# A nanobody against the translation inhibitor RaiA

Let's begin with the surface our nanobody covers: a stretch of β-sheet, a charged loop joining two of its strands, and the edge of a neighbouring helix. It belongs to RaiA, a ribosome-associated translation inhibitor from a Gemmatimonadota bacterium.

Here is the target: MKVEIVARHCELDDALREKAESIVDRWPRYDSSASHARLAFDVQGSSHTVDAQVWRDRHEPVAAKGEGGDFRAALDEVDERIRRILRKDKQKRSKHQTEPADFPG

And here is the starting nanobody: QVQLQESGGGLVQPGGSLRLSCAASGSISSILAMGWYRQAPGKQREPVAISFSGGVIWYAEPVKGRFTISRDNAQNKVYLQMNSLKPEDTAVYYCWLQESDESPRSWGQGTQVTVSS

Predicted complex (target, then binder):
């Protein structure tokens, strides 16, 4: 999966970049149509944020934002939210496909 | 619940311009993305332009340089300026919005854009 990492008003060390890349590489497990992601890291005072956008084939993109006292916390929150969105969409599609519409049984 | 109302579609000659507008109303928490999708006859709905929070803007390759997305965050509106229109741009254009977290994504009813000589 392709990932673009953007740092605004900050610098990212190698460990954080590796964590971010590892997290992003796991997202297709929840929705295999996920193909490209962009993570924007920013800091204002002590507030650290990560904005994520995830493009998917044949589906609208998803977005999430995380915030914390450091970038690891913000990134973990983004990961949790993206995973939740992707799972929720997958469950809706699976429920729709397996739901008995006009069939008695 | 969010409601989206589109306007500005129509019939235009190749090379012409149109400006689409979309207003979001209802119970809106925070907006992560607003934008435009389109669906041509016999094709799947595809993204055209998306304005993400934080000022990130994305354009589909076929429209880069010709279309410009903009937002009025105070009024929860998004606009699509479409210049140098081509017959291939003929489609129903849908406004689209994503709120924060896990909120369902919202779609407008669509506005027809037809580019024909």
């Amino acid at each position: 999966m392709k990932v673009e990492i953007v740092a605004r008003h900050c610098e990212l060390d190698d460990a954080l970049r590796e964590k971010a890349e590892s997290i992003v590489d796991r997202w297709p497990r929840y929705d295999s149509s996920a193909s490209h992601a962009r993570l924007a890291f920013d800091v204002q005072g002590s507030s650290h944020t990560v904005d994520a956008q995830v493009w998917r084939d044949r589906h609208e993109p998803v977005a999430a934002k995380g915030e914390g006292g450091d970038f690891r916390a913000a990134l973990d929150e983004v990961d949790e939210r993206i995973r939740r969105i992707l799972r929720k969409d997958k469950q809706k599609r699976s429920k729709h496909q397996t739901e008995p519409a006009d069939f008695p049984g | 619940q969010v409601q989206l109302q589109e306007s500005g579609g129509g019939l235009v000659q190749p090379g012409g311009s149109l400006r689409l507008s979309c207003a979001a109303s209802g119970s809106i928490s925070s907006i992560l993305a607003m934008g435009w999708y389109r669906q041509a006859p016999g094709k799947q709905r595809e993204p055209v332009a998306i304005s993400f929070s934080g000022g990130v803007i994305w354009y589909a390759e076929p429209v880069k340089g010709r279309f410009t997305i903009s937002r009025d965050n105070a009024q929860n509106k998004v606009y699509l300026q479409m210049n140098s229109l081509k017959p291939e741009d003929t489609a129903v254009y849908y406004c689209w919005l994503q709120e924060s977290d896990e909120s369902p994504r919202s779609w407008g009813q669509g506005t027809q854009v037809t580019v024909s000589s």

We number each chain sequentially, without an antibody numbering scheme. At the outset, the binder's CDR1 and CDR2 lie on the sheet, its framework meets the loop around target E60 and P61, and CDR3 reaches the helix at target R84.

Every structure and outcome here comes from a computer model, and none has been tested experimentally. Each step mutates the current lead, our best design so far, and is judged against it.

## 1. R105→N

Binder R105, in CDR3, forms salt bridges with target E60 and D89, but also sits near the like charge of target R56. With asparagine there, the nanobody is a far better predicted binder and becomes the current lead.

N105 makes no lasting contact. The binder shifts, bringing its P47 and I50 against target E60 while its Y37 leaves the loop. Perhaps removing the repulsion, or simply the long side chain, allows a better fit.

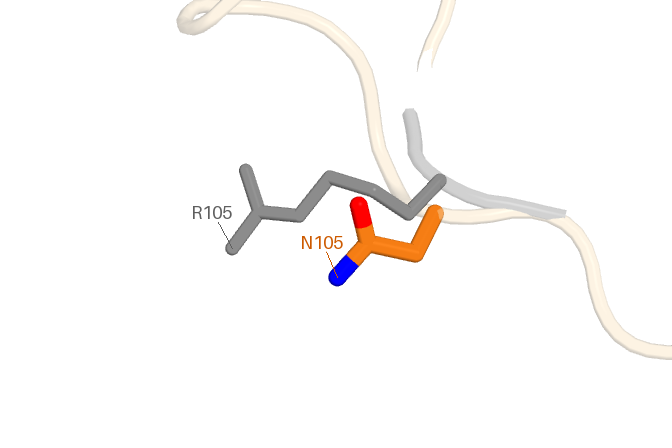
R105→N, with the old side chain gray and the new one orange; target residues, blue in these close-ups, are too distant to appear here. The close-ups each come from a single predicted structure, whose polar contacts are dashed; a bond that most other predictions lack is treated as absent in the text.

## 2. S53→L/G54→L/V56→F

Now to CDR2, where S53 hydrogen-bonds to target D51, G54 grazes target R8 and R38, and V56 rests on target R38, Q53 and W55. The triple mutant scores far below the current lead.

The model cannot place it reliably. Three larger, oily residues may crowd this largely polar patch, though we can't single one out.

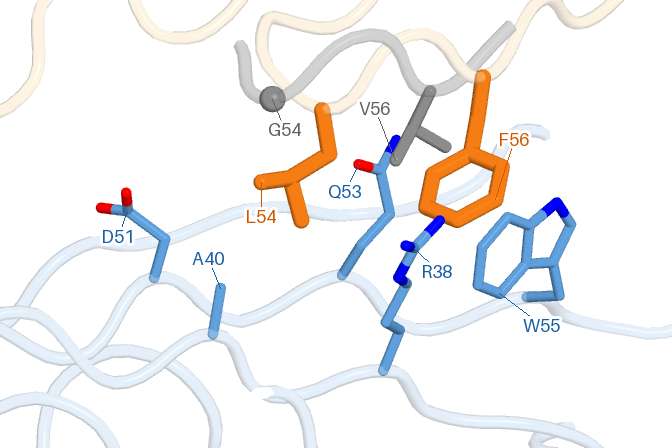
V56→F and G54→L beside target R38, D51, Q53 and W55.

## 3. S53→K

Here we change only the serine that hydrogen-bonds to target D51. Lysine is expected to reduce affinity sharply.

It does form a salt bridge with D51, but it also approaches target K65. Repulsion from that neighbour may outweigh the new attraction.

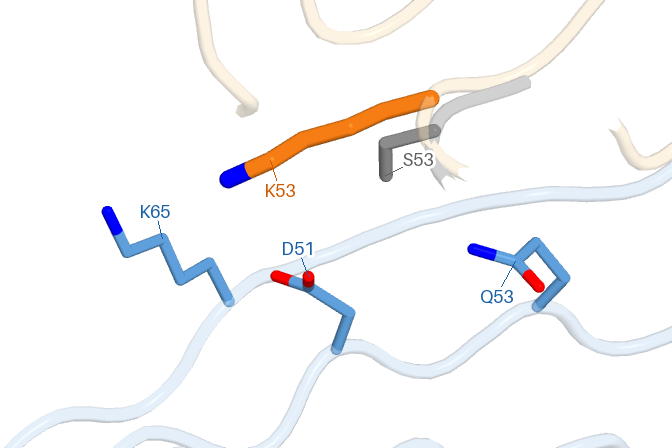
S53→K with target D51, Q53 and K65.

## 4. L32→F/S53→L/D101→N

Binder L32 lies against target A63 and A64, and S53 bonds to target D51. Binder D101 touches target A64 and I85 and pairs with target R81. This combination is a much poorer predicted binder.

No convincing pose emerges. Added bulk and the removal of two polar interactions are all plausible causes.

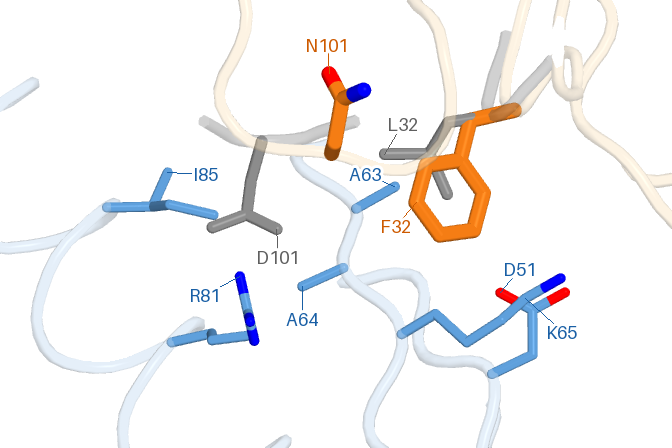
L32→F and D101→N among target A63, A64, K65, R81 and I85.

## 5. W58→Q

In the current lead, binder W58 leans on the target's loop at E60 and P61. With glutamine, we expect a far weaker binder.

The model finds no dependable arrangement. Aromatic rings often stack well on proline, and a flexible amide probably cannot replace that broad face.

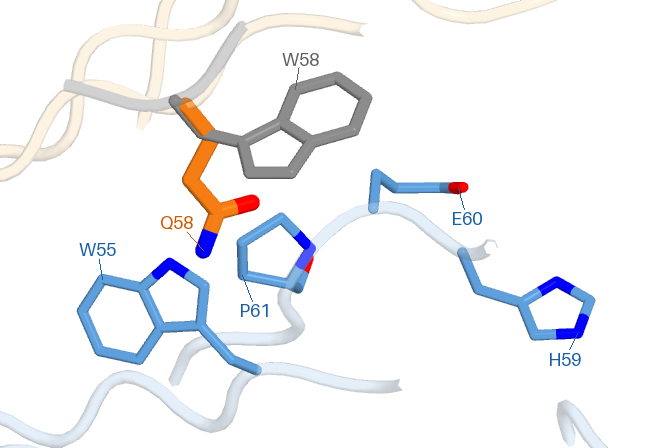
W58→Q near target W55, H59, E60 and P61.

## 6. F52→R

Binder F52 sits among target Q53, P61 and A63, between sheet and loop. The arginine variant scores well below the current lead.

Its placement is uncertain, which suggests that this uncharged site suits a flat, nonpolar ring better than a long, charged chain.

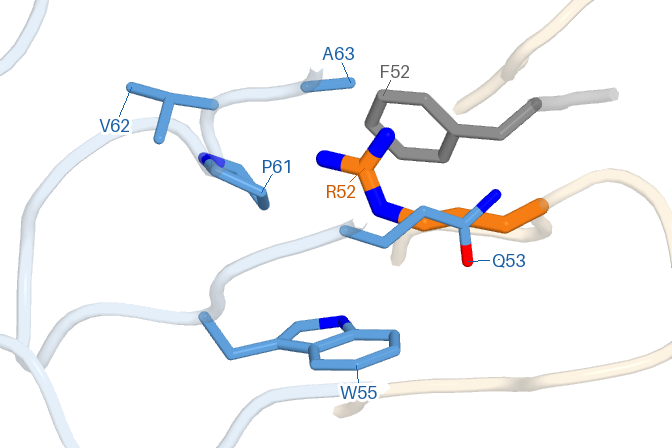
F52→R amid target Q53, W55, P61, V62 and A63.

## 7. S53→H

We return to the serine bonded to target D51. Histidine makes a poorer predicted binder.

The hydrogen bond survives, so the contacts don't explain the loss. The rigid ring may be harder to accommodate.

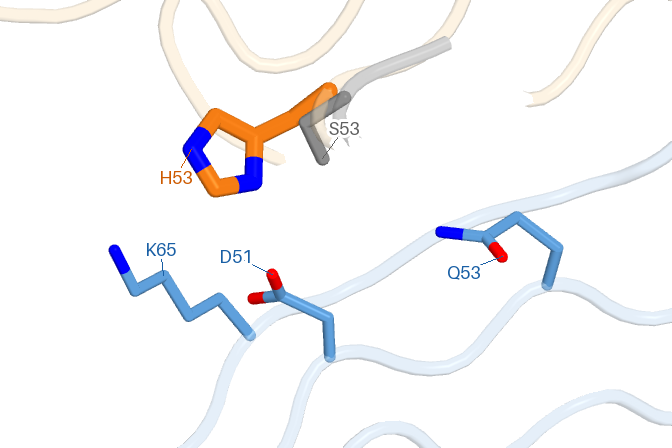
S53→H facing target D51, Q53 and K65.

## 8. L32→A/G54→L/W58→F

Binder L32 covers target A63 and A64, G54 brushes target R8 and R38, and W58 meets target E60 and P61. Together, these mutations are expected to reduce affinity greatly.

The model settles on no clear pose. Two packing residues shrink while a glycine gains a side chain, and any of these could matter.

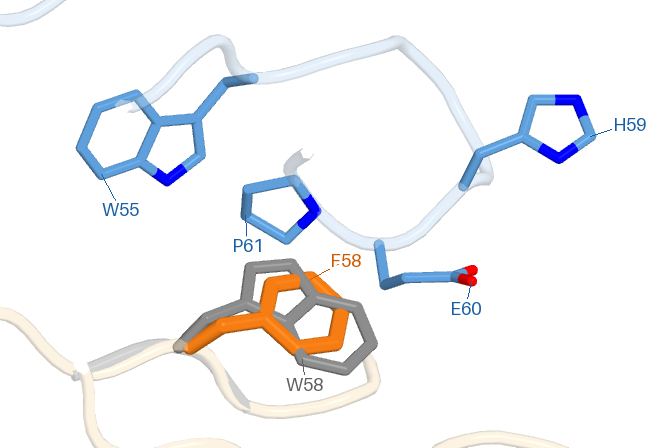
W58→F, one of the three mutations, by target W55, E60 and P61.

## 9. V56→F

Binder V56 touches target R38, Q53 and W55. With phenylalanine as the only change, the design scores below the current lead.

The ring keeps R38 and Q53 but loses W55, and the binder moves. Its F52 and W58 pick up target W55, while its P47 and I50 come off target E60. The extra bulk seems to nudge it into a less favorable position.

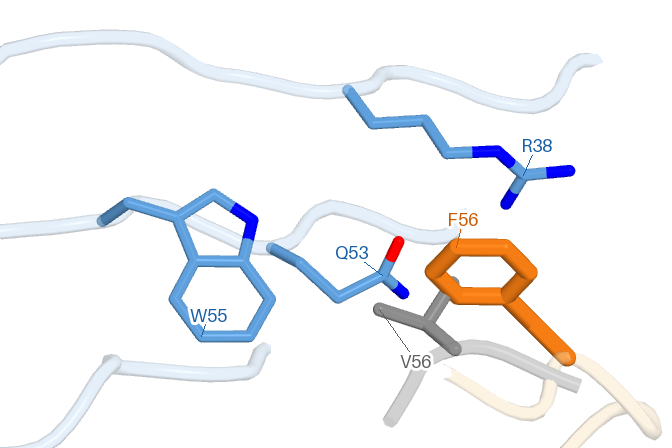
V56→F against target R38, Q53 and W55.

## 10. L32→R/W58→L/E102→L

Binder L32 contacts target A63 and A64, W58 rests on target E60 and P61, and E102 forms a salt bridge with target R81. This variant is expected to be a much weaker binder.

We get no trustworthy pose. A charge enters a nonpolar contact, a ring disappears and an ion pair is removed, so the cause remains open.

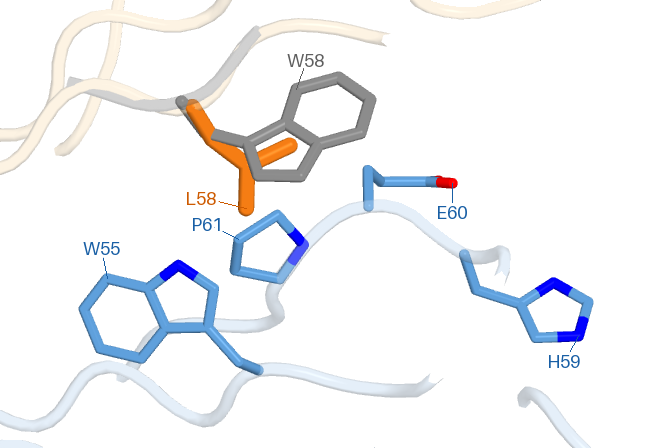
W58→L, one of the three mutations, near target W55, E60 and P61.

## 11. S53→R

Again we replace the serine that hydrogen-bonds to target D51. Arginine is expected to enhance affinity, and we carry it forward in the current lead.

Binder R53 forms a salt bridge with D51 and lies near target K65, just as lysine did. Those contacts can't explain the opposite outcomes. Possibly arginine's flat group, with its spread-out charge, grips the carboxylate better and tolerates K65 more easily.

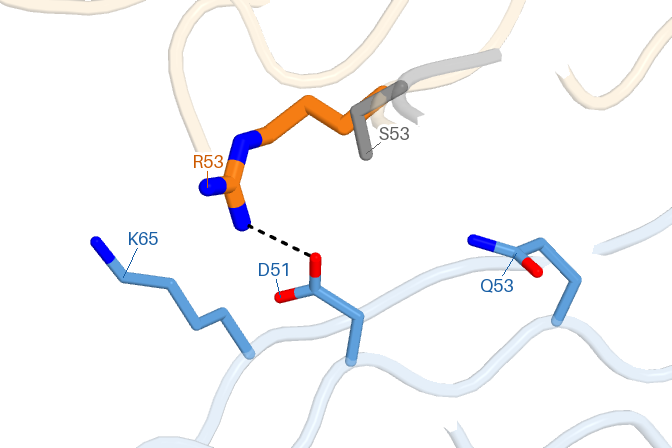
S53→R alongside target D51, Q53 and K65.

## 12. W58→F

Next, the tryptophan on target E60 and P61 becomes phenylalanine, with nothing else changed. The result falls far below the current lead.

The model cannot dock it with confidence. Being aromatic is apparently not enough, and tryptophan's larger surface or ring NH may be needed.

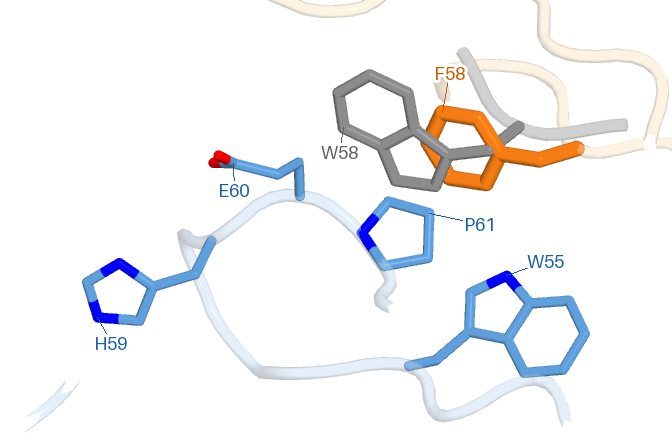
W58→F next to target W55, H59, E60 and P61.

## 13. D101→G

Binder D101 nestles against target A64, R81 and I85, forming a salt bridge with R81. Glycine gives a poorer predicted binder.

Its backbone hydrogen-bonds to R81, and the pose shifts. Binder R53 and Q98 gain hydrogen bonds to the sheet, while V56 loses contacts there. The new bonds apparently don't repay the lost charge and packing.

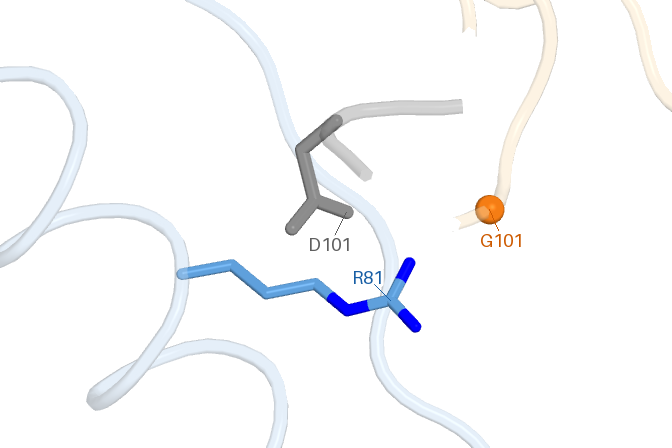
D101→G with target R81.

## 14. F52→L

Back to the ring seated among target Q53, P61 and A63. Leucine is expected to lower affinity by a wide margin.

No reliable pose is found. Since leucine is also nonpolar, the size and flatness of phenylalanine probably matter too.

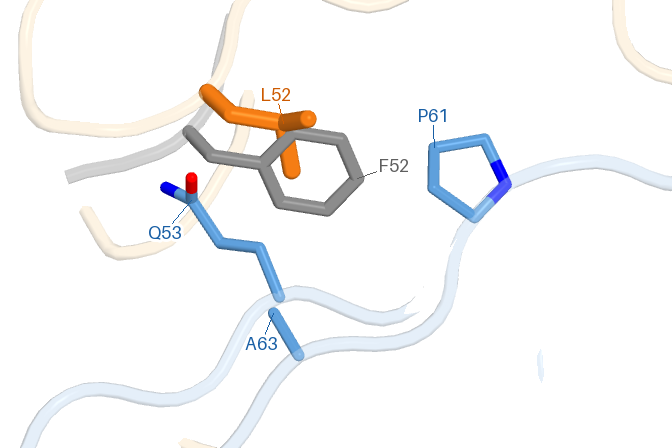
F52→L among target Q53, P61 and A63.

## 15. D101→N

The aspartate that pairs with target R81 and touches target A64 and I85 now becomes its neutral amide. We expect this variant to be a weaker binder.

N101 holds no steady contact, although binder Y37 and Q98 gain hydrogen bonds elsewhere. With the shape nearly unchanged, the missing charge is the likely cause.

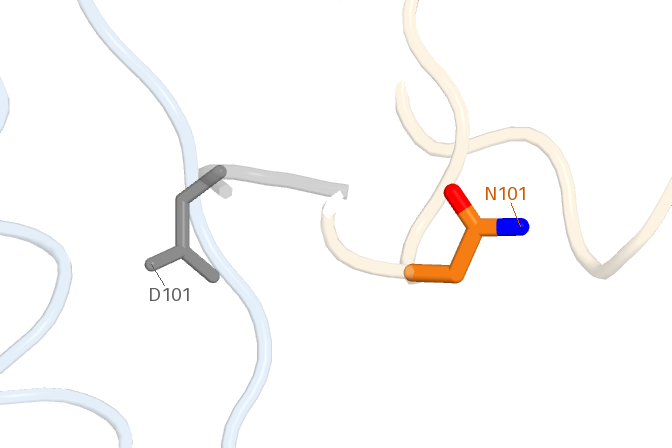
D101→N, with no target residue near enough to be drawn.

## 16. L32→F

Binder L32 lies over target A63 and A64. Phenylalanine alone yields a far poorer predicted binder.

The model is unsure where it sits. Those small alanines let the binder approach the strand closely, perhaps leaving no room for a ring.

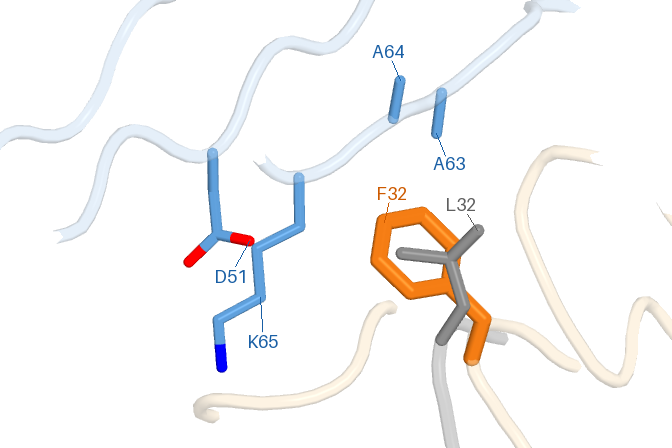
L32→F over target D51, A63, A64 and K65.

## 17. R53→S/W58→Y/D101→P

Binder R53 pairs with target D51, W58 covers target E60 and P61, and D101 pairs with target R81. The triple mutant scores far below the current lead.

It has no well-defined pose. Each position has already proved sensitive alone, so the losses may be shared, and we can't judge tyrosine or proline separately.

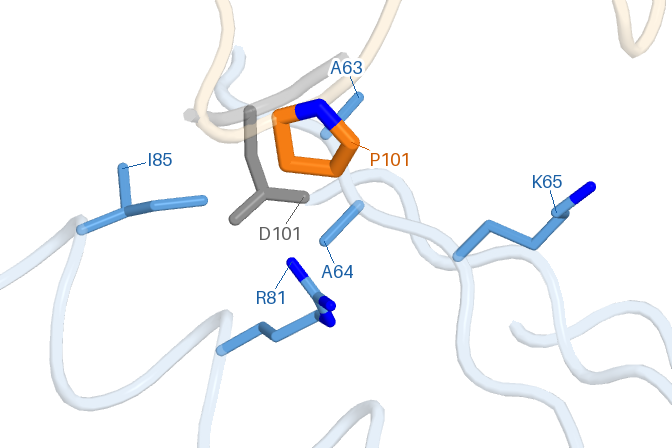
D101→P, one of the three mutations, near target A64, R81 and I85.

## 18. R53→I

Binder R53 bridges to target D51, with target K65 close by. Isoleucine is expected to reduce affinity steeply.

It only skims target D51 and Q53. The pose shifts, and binder I50 and D101 lose contact with target E60 and A64, respectively. Relieving the repulsion from K65 seems poor compensation for leaving D51 without a polar partner.

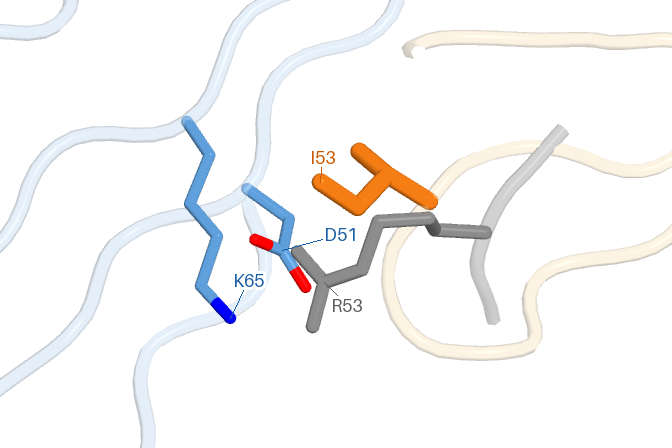
R53→I beside target D51 and K65.

## 19. S30→D/D101→G/E102→D

Binder S30 has no stable contact. D101 touches target A64 and I85 and pairs with target R81, while E102 pairs with target R81 and R84. This combination is expected to be a stronger binder, and it becomes the current lead.

D30 gains a salt bridge with target K65, D102 keeps both arginines, and G101 bonds to R81 through its backbone. The pose shifts much as in step 13. Since glycine alone scored lower, one or both new aspartates must make the difference, possibly by working with it.

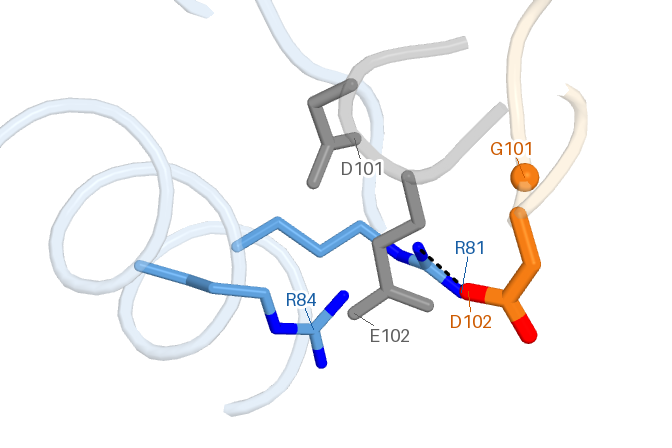
D101→G and E102→D with target R81 and R84.

## What this surface asks for

Our best design carries S30→D/S53→R/D101→G/E102→D/R105→N and is a far better predicted binder than the start, with a confidently modelled interface.

Here is its sequence: QVQLQESGGGLVQPGGSLRLSCAASGSISDILAMGWYRQAPGKQREPVAISFRGGVIWYAEPVKGRFTISRDNAQNKVYLQMNSLKPEDTAVYYCWLQESGDSPNSWGQGTQVTVSS

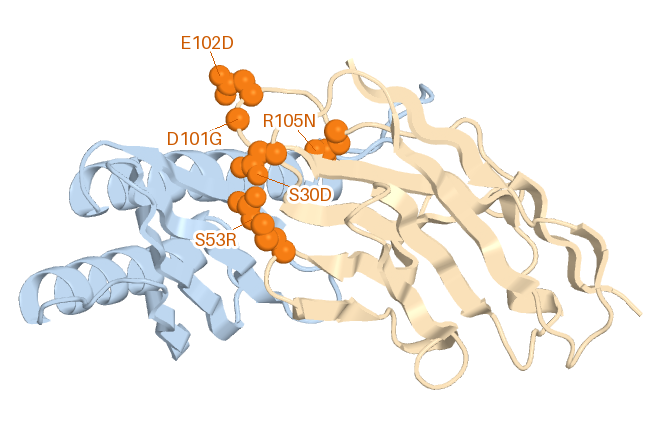
The whole final complex, with the target pale blue, the binder pale orange, and side chains that differ from the start as orange spheres.

The predictions favor a closely fitted core. Keep binder F52 against target Q53, P61 and A63, and binder W58 on target E60 and P61, since every replacement tried scored far lower. Binder L32 and V56 suit modest aliphatic side chains, and phenylalanine is disfavored at both.

Around that core, the predictions favor specific charge pairs. Target D51 is best served by arginine at binder position 53, ahead of serine and well ahead of lysine or isoleucine. Acids at binder positions 30 and 102 meet target K65, R81 and R84, though their separate contributions are untested. Avoid removing the aspartate at binder position 101 on its own, as glycine is favored there only alongside D30 and D102.

Finally, the predictions favor neutral asparagine over arginine at binder position 105, even at the cost of two salt bridges. On this target, judge each charge by its neighbours and by how the whole binder sits.